# Fitting a nanobody to a Bro-N domain-containing protein

How can a binder cover exposed hydrophobic side chains while accommodating the charged ones beside them? That problem arises on this Bro-N domain-containing protein from Pseudomonadota, where aromatic, aliphatic and charged residues mingle across loops, strands and helices. The binder is a nanobody (VHH).

Target sequence: MATDLIPFSFDSLAVRTFADDAGEPWFCAKDVCDVLGYVNDSDAIKKHCRTKGVAKRDSPTSSGVQALSFINEGNLYRLIIKSRKPEAERFESWVCDESG

Starting nanobody: QVQLVESGGGLAKPGGSLRLSCVATGTSFKILIAGWYRQAPGKDRELVAEIIIDGTTNYADSVKGRFTISRDDAKNAVYLQMSDLKSEDTAVYYCNILALEYSSGPYYIGRYWGQGTRVTVSS

This is the structural model for those sequences.
């Protein structure tokens, strides 16, 4: 009864994606930010992403079709790296999840 | 889907060492962030160490200088070398991986946890 001895469950967090005409993946910025712990996806994009790797796309949501921001794979890596860098955490201690 | 198998836990004396291993298996994936968390009885789960895709590492203050995290992408493995163990290190240790998955459909970013490996440090 391994699950009975560990009282929580594990889930995969799906990130909405699409492939562009060249077959390259684009990732929903909001979903990525939720995974990485950024509070505001627009702010994270502005601070850390390159403009060429950001696109707006009308997307189905539970509230109807909305224009969502998507980022390319390079911007995904930039957000990942910045979310975990010790210097960024020390410099922005007021935004650290454990501190805030 | 990715599955994680931890190993290397056990009983240690204060000042001793243990090496935890976490092997990820699955189809077509890349590890974006890997880490070790621990949960002592009656306590909240806490981050111990993590290593990200560019090799940057982060450690909890309580383990800095004593623990070292590393990754071997050829084996899809993550390791925690624990040295100078203390009784306060007693906990169940969980491997955690954030993975980019290349299925034959859309891409996923999934977060996966292992089942845990027990570490007991007692004098």
């Amino acid at each position: 009864m391994a699950t009975d001895l560990i009282p929580f469950s594990f889930d995969s967090l799906a990130v909405r994606t699409f492939a562009d005409d060249a077959g390259e993946p684009w990732f929903c910025a909001k979903d990525v930010c939720d995974v990485l712990g950024y509070v505001n996806d627009s702010d994270a994009i502005k601070k850390h992403c390159r403009t060429k790797g950001v696109a707006k796309r009308d997307s189905p949501t539970s509230s109807g079709v909305q224009a969502l921001s998507f980022i390319n794979e390079g911007n995904l890596y930039r957000l990942i790296i910045k979310s975990r860098k010790p210097e960024a955490e020390r410099f922005e201690s007021w935004v650290c999840d454990e501190s805030g | 889907q990715v599955q994680l198998v931890e190993s290397g836990g056990g009983l240690a004396k204060p000042g001793g060492s243990l090496r935890l291993s976490c092997v990820a298996t699955g189809t077509s994936f890349k590890i974006l962030i890997a880490g070790w968390y621990r949960q002592a009885p009656g306590k909240d789960r806490e981050l111990v160490a993590e290593i990200i895709i560019d090799g940057t590492t982060n450690y909890a203050d309580s383990v800095k200088g004593r623990f070292t995290i590393s990754r071997d992408d050829a084996k899809n493995a993550v390791y925690l070398q624990m040295s100078d163990l203390k009784s306060e290190d007693t906990a169940v240790y969980y491997c955690n991986i954030l993975a980019l998955e290349y299925s034959s459909g859309p891409y996923y970013i999934g977060r996966y946890w292992g089942q845990g490996t027990r570490v007991t440090v007692s004098s």

All structures and effects here are computational predictions, unconfirmed by experiment. Numbering runs sequentially along each chain rather than by an antibody scheme. Each mutant is built on and compared with the current lead, initially the starting nanobody. Substitutions are always in the binder, and target residues are identified as such.

## 1. I52L and R111A

You need a binder at least as good as the current lead. Does I52L with R111A clear that bar?

Result: Yes, it is predicted to surpass it, and both substitutions carry forward. In CDR3, R111 hydrogen-bonds to the backbone of target V35 but lies near positively charged target R84. Alanine removes that likely repulsion and meets target F10. In CDR2, position 52 keeps target R84 and releases I81. The nanobody resettles, bringing its L47 and N58 against target L5 and its Y102 into a hydrogen bond with target E73. Neither substitution can be credited separately.

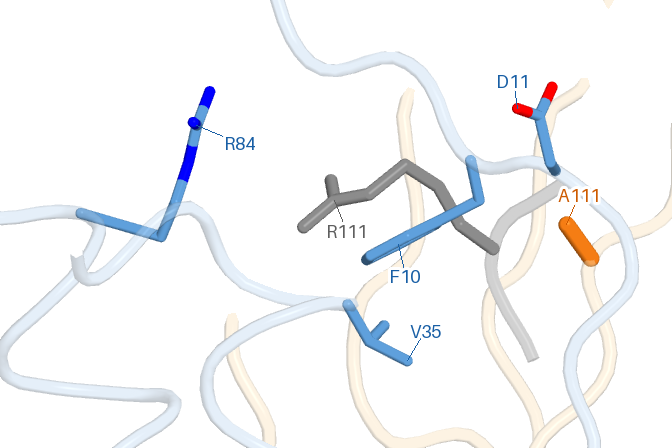
R111A near target F10, D11, V35 and R84, with the old side chain gray, the new one orange and target residues blue. Here and below, any dashes link polar atoms that lie close in one sampled model; the text goes by what most predictions agree on, which may be fewer bonds.

## 2. L52Y and A111V

Imagine a mutant differing from the current lead only by L52Y and A111V. How would its affinity compare?

Result: Predicted affinity is lower. Y52 adds target I81 to its R84 contact, but V111 only grazes target residues 8 to 11, where alanine rests against F10. The binder moves and loses both contacts with target L5, perhaps displaced by the added bulk.

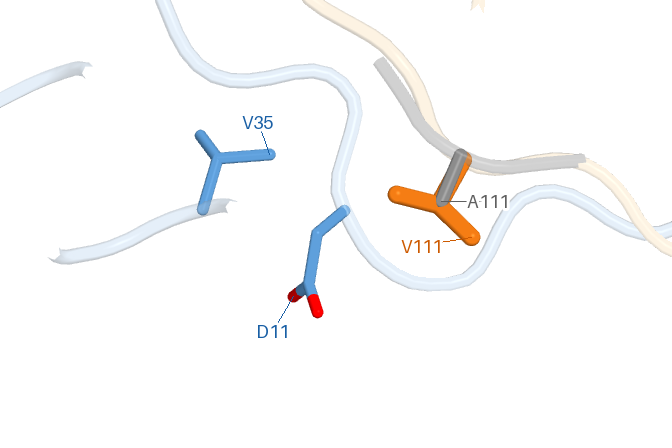
A111V near target D11 and V35, with the old binder overlaid on the new pose.

## 3. L98Y

Does L98Y hurt binding?

Result: Yes, in the prediction it does. L98 in CDR3 nestles against target F8 and F10, whereas tyrosine finds no lasting partner. The binder repositions, losing its L5 contacts and E73 hydrogen bond on the target. A rigid, polar-tipped ring probably fits poorly here.

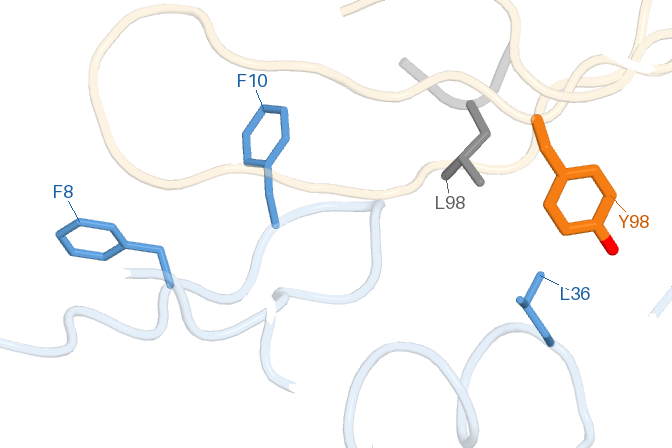
L98Y near target F8, F10 and L36.

## 4. Y102N and Y107N

Is binding increased, decreased or unchanged by Y102N with Y107N?

Result: Decreased, as modelled. Both sit in CDR3. Position 102 loses its hydrogen bond to target E73, while 107 trades contact with target T17, P25 and F27 for a backbone hydrogen bond to T17. Small, polar asparagine may leave this largely nonpolar surface uncovered.

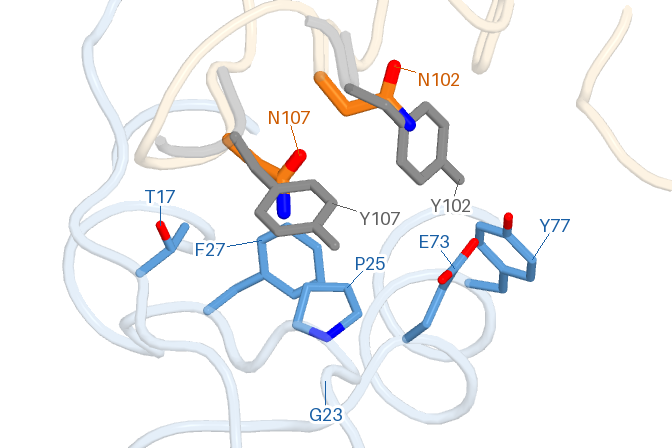
Y107N and Y102N near target T17, P25, F27 and E73.

## 5. T56N and Y59R

In which direction do T56N and Y59R push binding?

Result: Predicted binding stays about level, and the current lead stands. In CDR2, position 56 gives up its hydrogen bond to target K85, and 59 its faint touch on target L5. The bond from binder Y102 to target E73 also disappears, suggesting that these contacts contribute little.

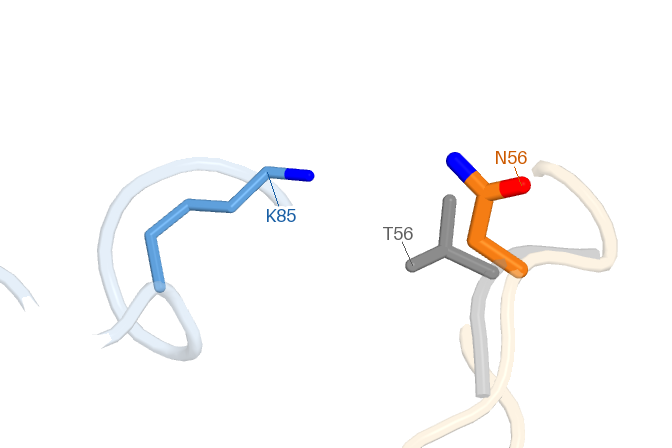
T56N beside target K85.

## 6. L52W

Does L52W at least match the current lead?

Result: No, it is predicted to fall far short. Leucine lies against target R84, but with tryptophan the binder cannot be placed reliably. The double ring may be too large to sit beside this helix, though no dependable structure shows that.

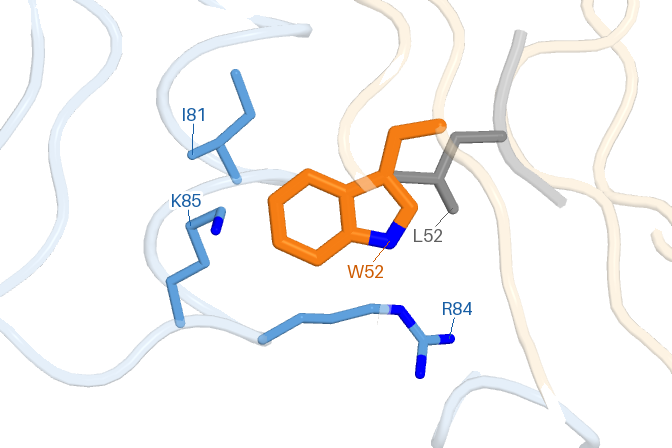
L52W near target I81, R84 and K85.

## 7. Y102H and P106E

Suppose CDR3 receives Y102H and P106E. How does affinity compare?

Result: Predicted affinity is higher, and both carry forward. Position 102 loses its hydrogen bond to target E73, and 106 its light touch on target T17. Neither new residue engages the target consistently. Framework Y37 gains contact with target P7, but the local contacts do not explain the improvement.

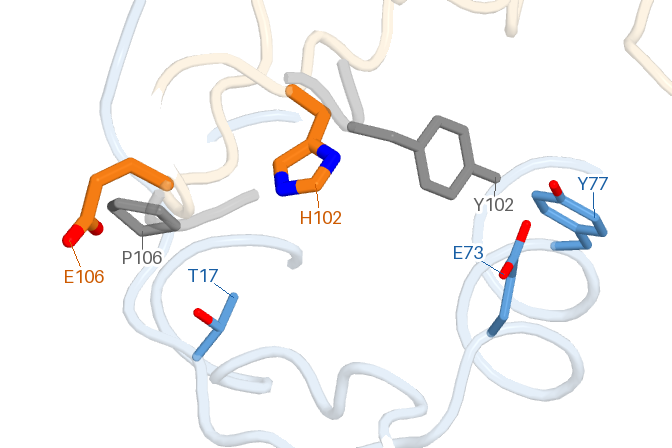
Y102H and P106E near target T17, E73 and Y77.

## 8. Y59H and Y107R

Do Y59H and Y107R hurt binding?

Result: Yes, computed binding weakens. Position 59 goes from no contact to brushing target L5. Tyrosine at 107 covers target T17 and P25, whereas arginine keeps P25 and bonds to T17 through its backbone. A flexible, charged chain may cover this patch less well than a ring.

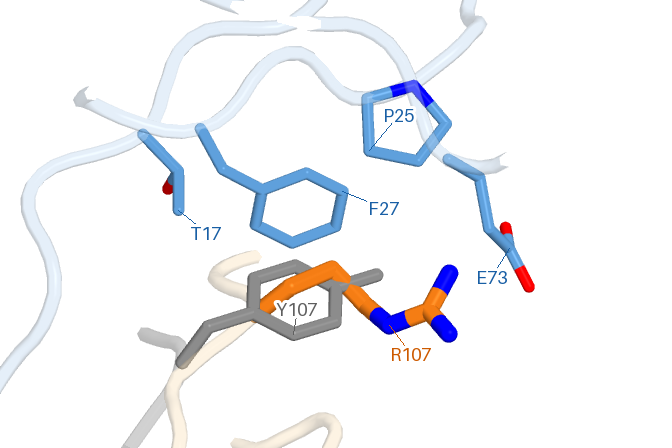
Y107R near target T17, P25, F27 and E73.

## 9. L52H and Y107K

How would you classify the effect of L52H with Y107K?

Result: A large predicted decrease. In the current lead, L52 touches target I81 and R84, and Y107 touches target T17 and P25. The mutant has no trustworthy binding orientation. Both substitutions add polarity at packing positions, and either could be responsible.

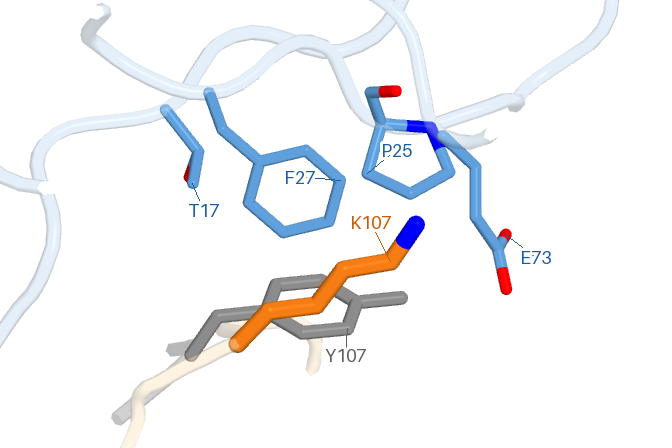
Y107K near target T17, P25, F27 and E73, with the mutant overlaid on the earlier design's pose.

## 10. L32Y

Which way does L32Y move binding?

Result: Downward, by prediction. L32 in CDR1 leans on target I80. Tyrosine retains that contact, adds target Y77 and hydrogen-bonds to target E73. These gains leave the decline unexplained: more contacts need not mean a better fit.

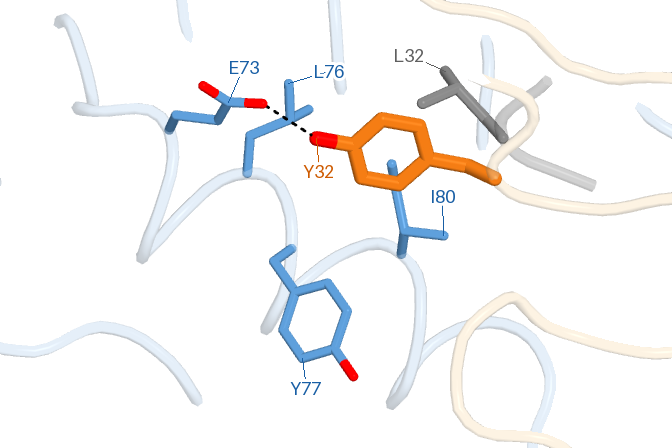
L32Y near target E73, L76, Y77 and I80.

## 11. L98F and Y108F

Does a mutant with L98F and Y108F hold its own against the current lead?

Result: No, it is expected to fall short. Position 108 in CDR3 exchanges a glancing contact with target S12 for a firmer one with A14. Position 98 leaves target F8 and F10 and only skims R84, while binder I33 and Y37 lose target F8 and P7, respectively. As with L98Y, a ring at 98 seems disruptive, though it is not isolated here.

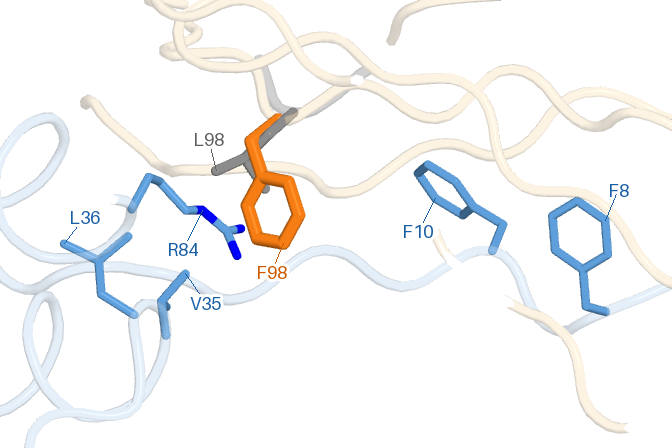
L98F near target F8, F10, V35 and R84.

## 12. I53M and L100F

Picture the current lead with I53M and L100F. What happens to affinity?

Result: Predicted affinity is far lower. In CDR2, M53 keeps target Y77 and adds I80. In CDR3, F100 meets target F27, as leucine does. Both remain hydrophobic, and their contacts do not account for so large a drop.

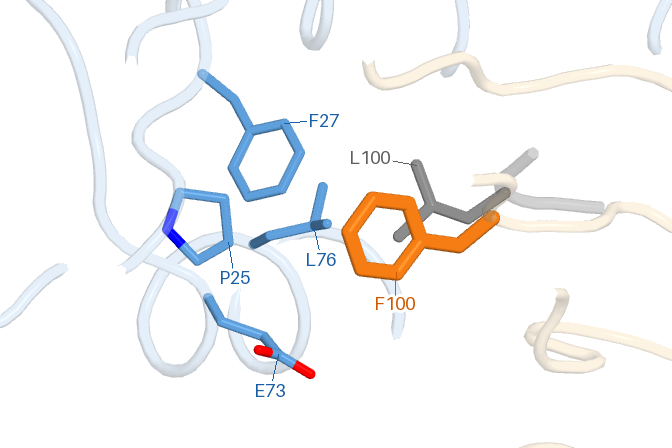
L100F near target P25, F27, E73 and L76.

## 13. I53L and G110H

Is binding harmed by I53L with G110H?

Result: Yes, it is predicted to suffer. Position 53 still contacts target Y77. In CDR3, G110 lies loosely by target F10 and S12, whereas histidine presses on S12. Losing glycine's backbone freedom or isoleucine's shape could each be costly.

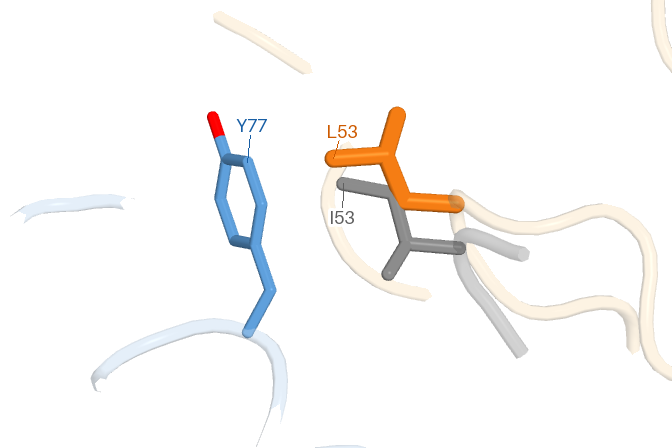
I53L beside target Y77.

## 14. Y107P

Does Y107P leave binding increased, decreased or unchanged?

Result: Increased, according to the prediction, so P107 carries forward. Proline keeps tyrosine's partners, target T17 and P25, and adds F18 and a backbone hydrogen bond to T17. The nanobody adjusts, bringing its I53 against target I81. Asparagine and arginine also bond to T17 this way in weaker mutants, so proline's advantage probably lies in a compact, nonpolar ring that stiffens the loop against the target strand.

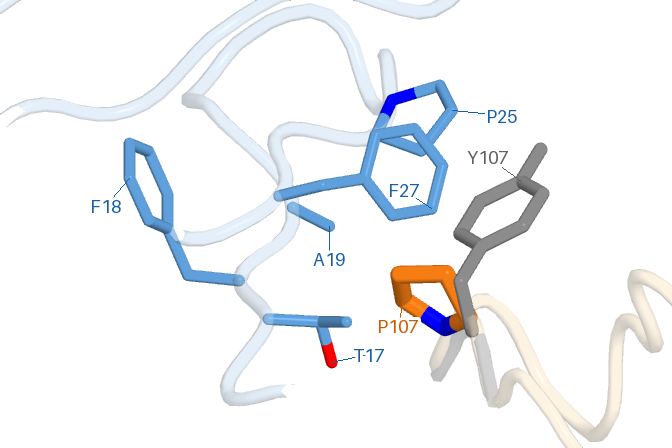
Y107P near target T17, F18, A19, P25 and F27, with the old binder overlaid on the new pose.

## 15. L98I

In which direction does L98I push binding?

Result: Upward in the prediction, and I98 carries forward. Leucine touches target F10 and L13, and isoleucine only F10. However, binder I109 now also reaches F10, and framework W113 settles against target D11 with a hydrogen bond. Moving the side chain's branch closer to the backbone may let its neighbours fit better.

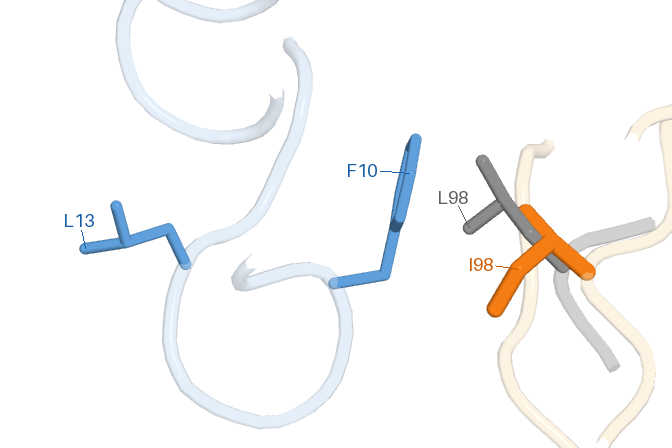
L98I near target F10 and L13.

## 16. L52I and I98F

Do L52I and I98F together meet the standard of the current lead?

Result: No, they are predicted to miss it widely. Position 52 swaps target I80 for I81 while keeping R84. F98 retains target F10 and adds V35, and binder I109 gains target L76. Yet binder I33 loses target F10, and W113 leaves target D11. The ring may crowd its neighbours, although L52I could share responsibility.

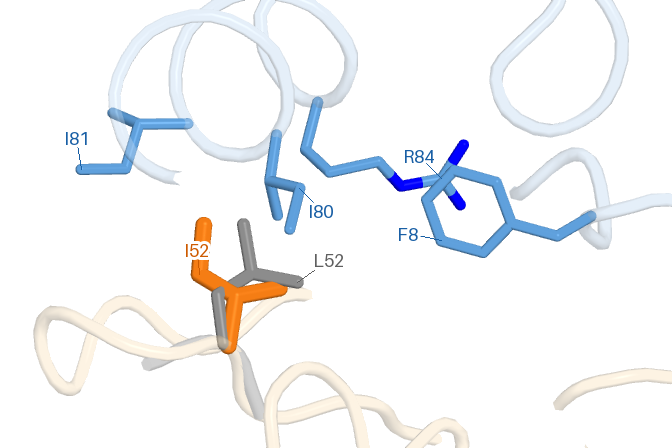
L52I near target F8, I80, I81 and R84.

## 17. L52P and I109L

With L52P and I109L as the only differences, how would affinity compare?

Result: Computed affinity is much lower. P52 keeps target R84 but loses I80. In CDR3, L109 retains target V15 and F27 and trades F10 for L76. Despite new contacts elsewhere, including with target L13, binder I33 loses target F10, binder E50 loses target L5, and the hydrogen bond to target D11 breaks. Proline may distort CDR2, or leucine may unsettle the packing around F10.

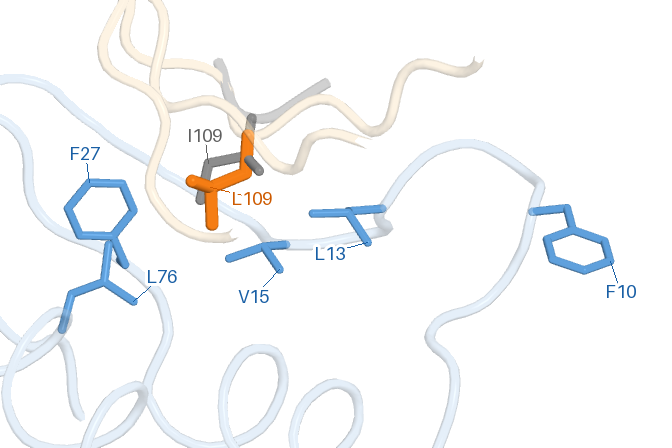
I109L near target F10, L13, V15, F27 and L76.

## 18. D54Y and P107T

Do D54Y and P107T weaken binding?

Result: Yes, severely, as modelled. In the current lead, D54 in CDR2 rests on target I81, and P107 spans target T17, F18, A19 and P25. No convincing complex emerges for the mutant. Added bulk at 54 or lost rigidity at 107 could explain this.

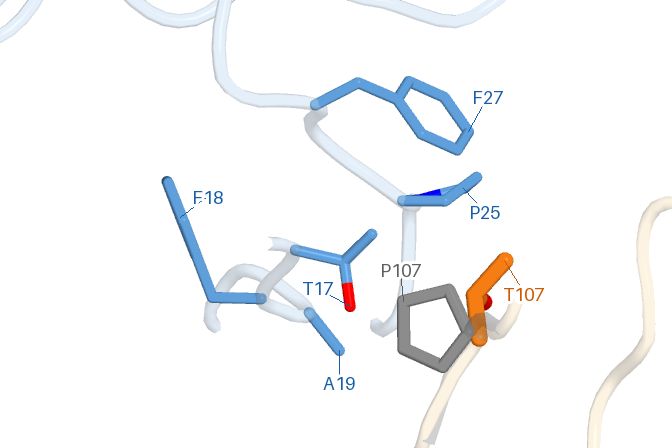
P107T near target T17, F18, A19, P25 and F27, with the mutant overlaid on the earlier design's pose.

## 19. L100F and I109L

How should the effect of L100F with I109L be classified?

Result: As a large predicted decrease. F100 adds target P25 to its F27 and E73 contacts, while L109 keeps target F10, V15 and F27. No lost partner explains the drop. Each substitution also appears in another much weaker mutant, hinting that shape around F27 matters, but neither is tested alone.

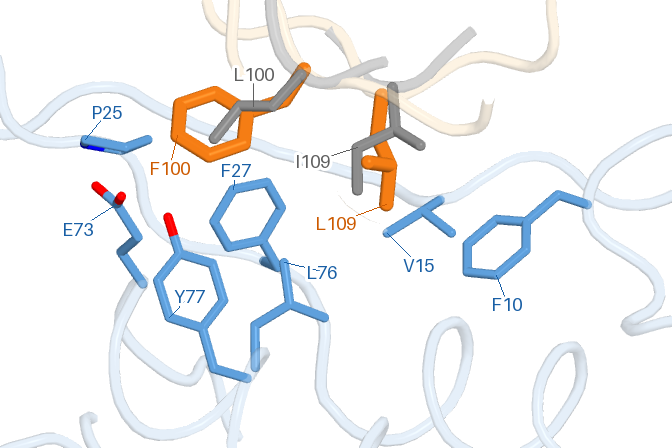
I109L and L100F near target F10, V15, P25, F27 and E73.

## What this target wants from a binder

The best design overall is mutant 15, carrying I52L, L98I, Y102H, P106E, Y107P and R111A. It is predicted to bind far better than the starting nanobody, through a confidently modelled interface.

Final sequence: QVQLVESGGGLAKPGGSLRLSCVATGTSFKILIAGWYRQAPGKDRELVAEILIDGTTNYADSVKGRFTISRDDAKNAVYLQMSDLKSEDTAVYYCNIIALEHSSGEPYIGAYWGQGTRVTVSS

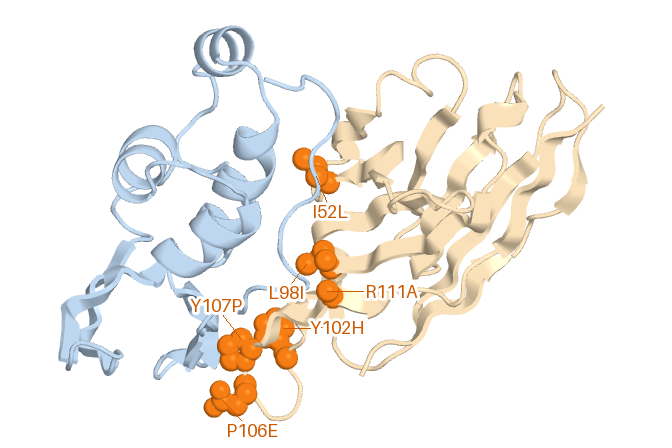
The whole final complex, with the target pale blue, the binder pale orange and side chains that differ from the start as orange spheres.

The predictions favor compact, nonpolar side chains around target F10, supplied by binder I33, I98, I109 and A111. They favor proline at binder 107, against target T17 to A19 and P25, with binder L100 and I109 covering target F27. The preferences for isoleucine at 98 and proline at 107 are the clearest, since each is tested alone.

Along the target helix bearing Y77, I80 and I81, the favored design uses aliphatic L32, L52 and I53, while its framework Y37 and L47 cover target P7. Polar partners complete the modelled interface: binder K30 pairs with target E73, binder E50 with target R84, and binder W113 with target D11. None of these three binder positions is varied, so their individual value is unknown.

The predictions discourage aromatic rings at binder 32, 52 and 98. On the weaker evidence of paired substitutions, they also discourage phenylalanine at 100, leucine at 109, polar or charged residues at 107, and arginine at 111 near target R84. Overall, they favor side chains whose shape lets their neighbours stay seated over those that simply reach more of the target.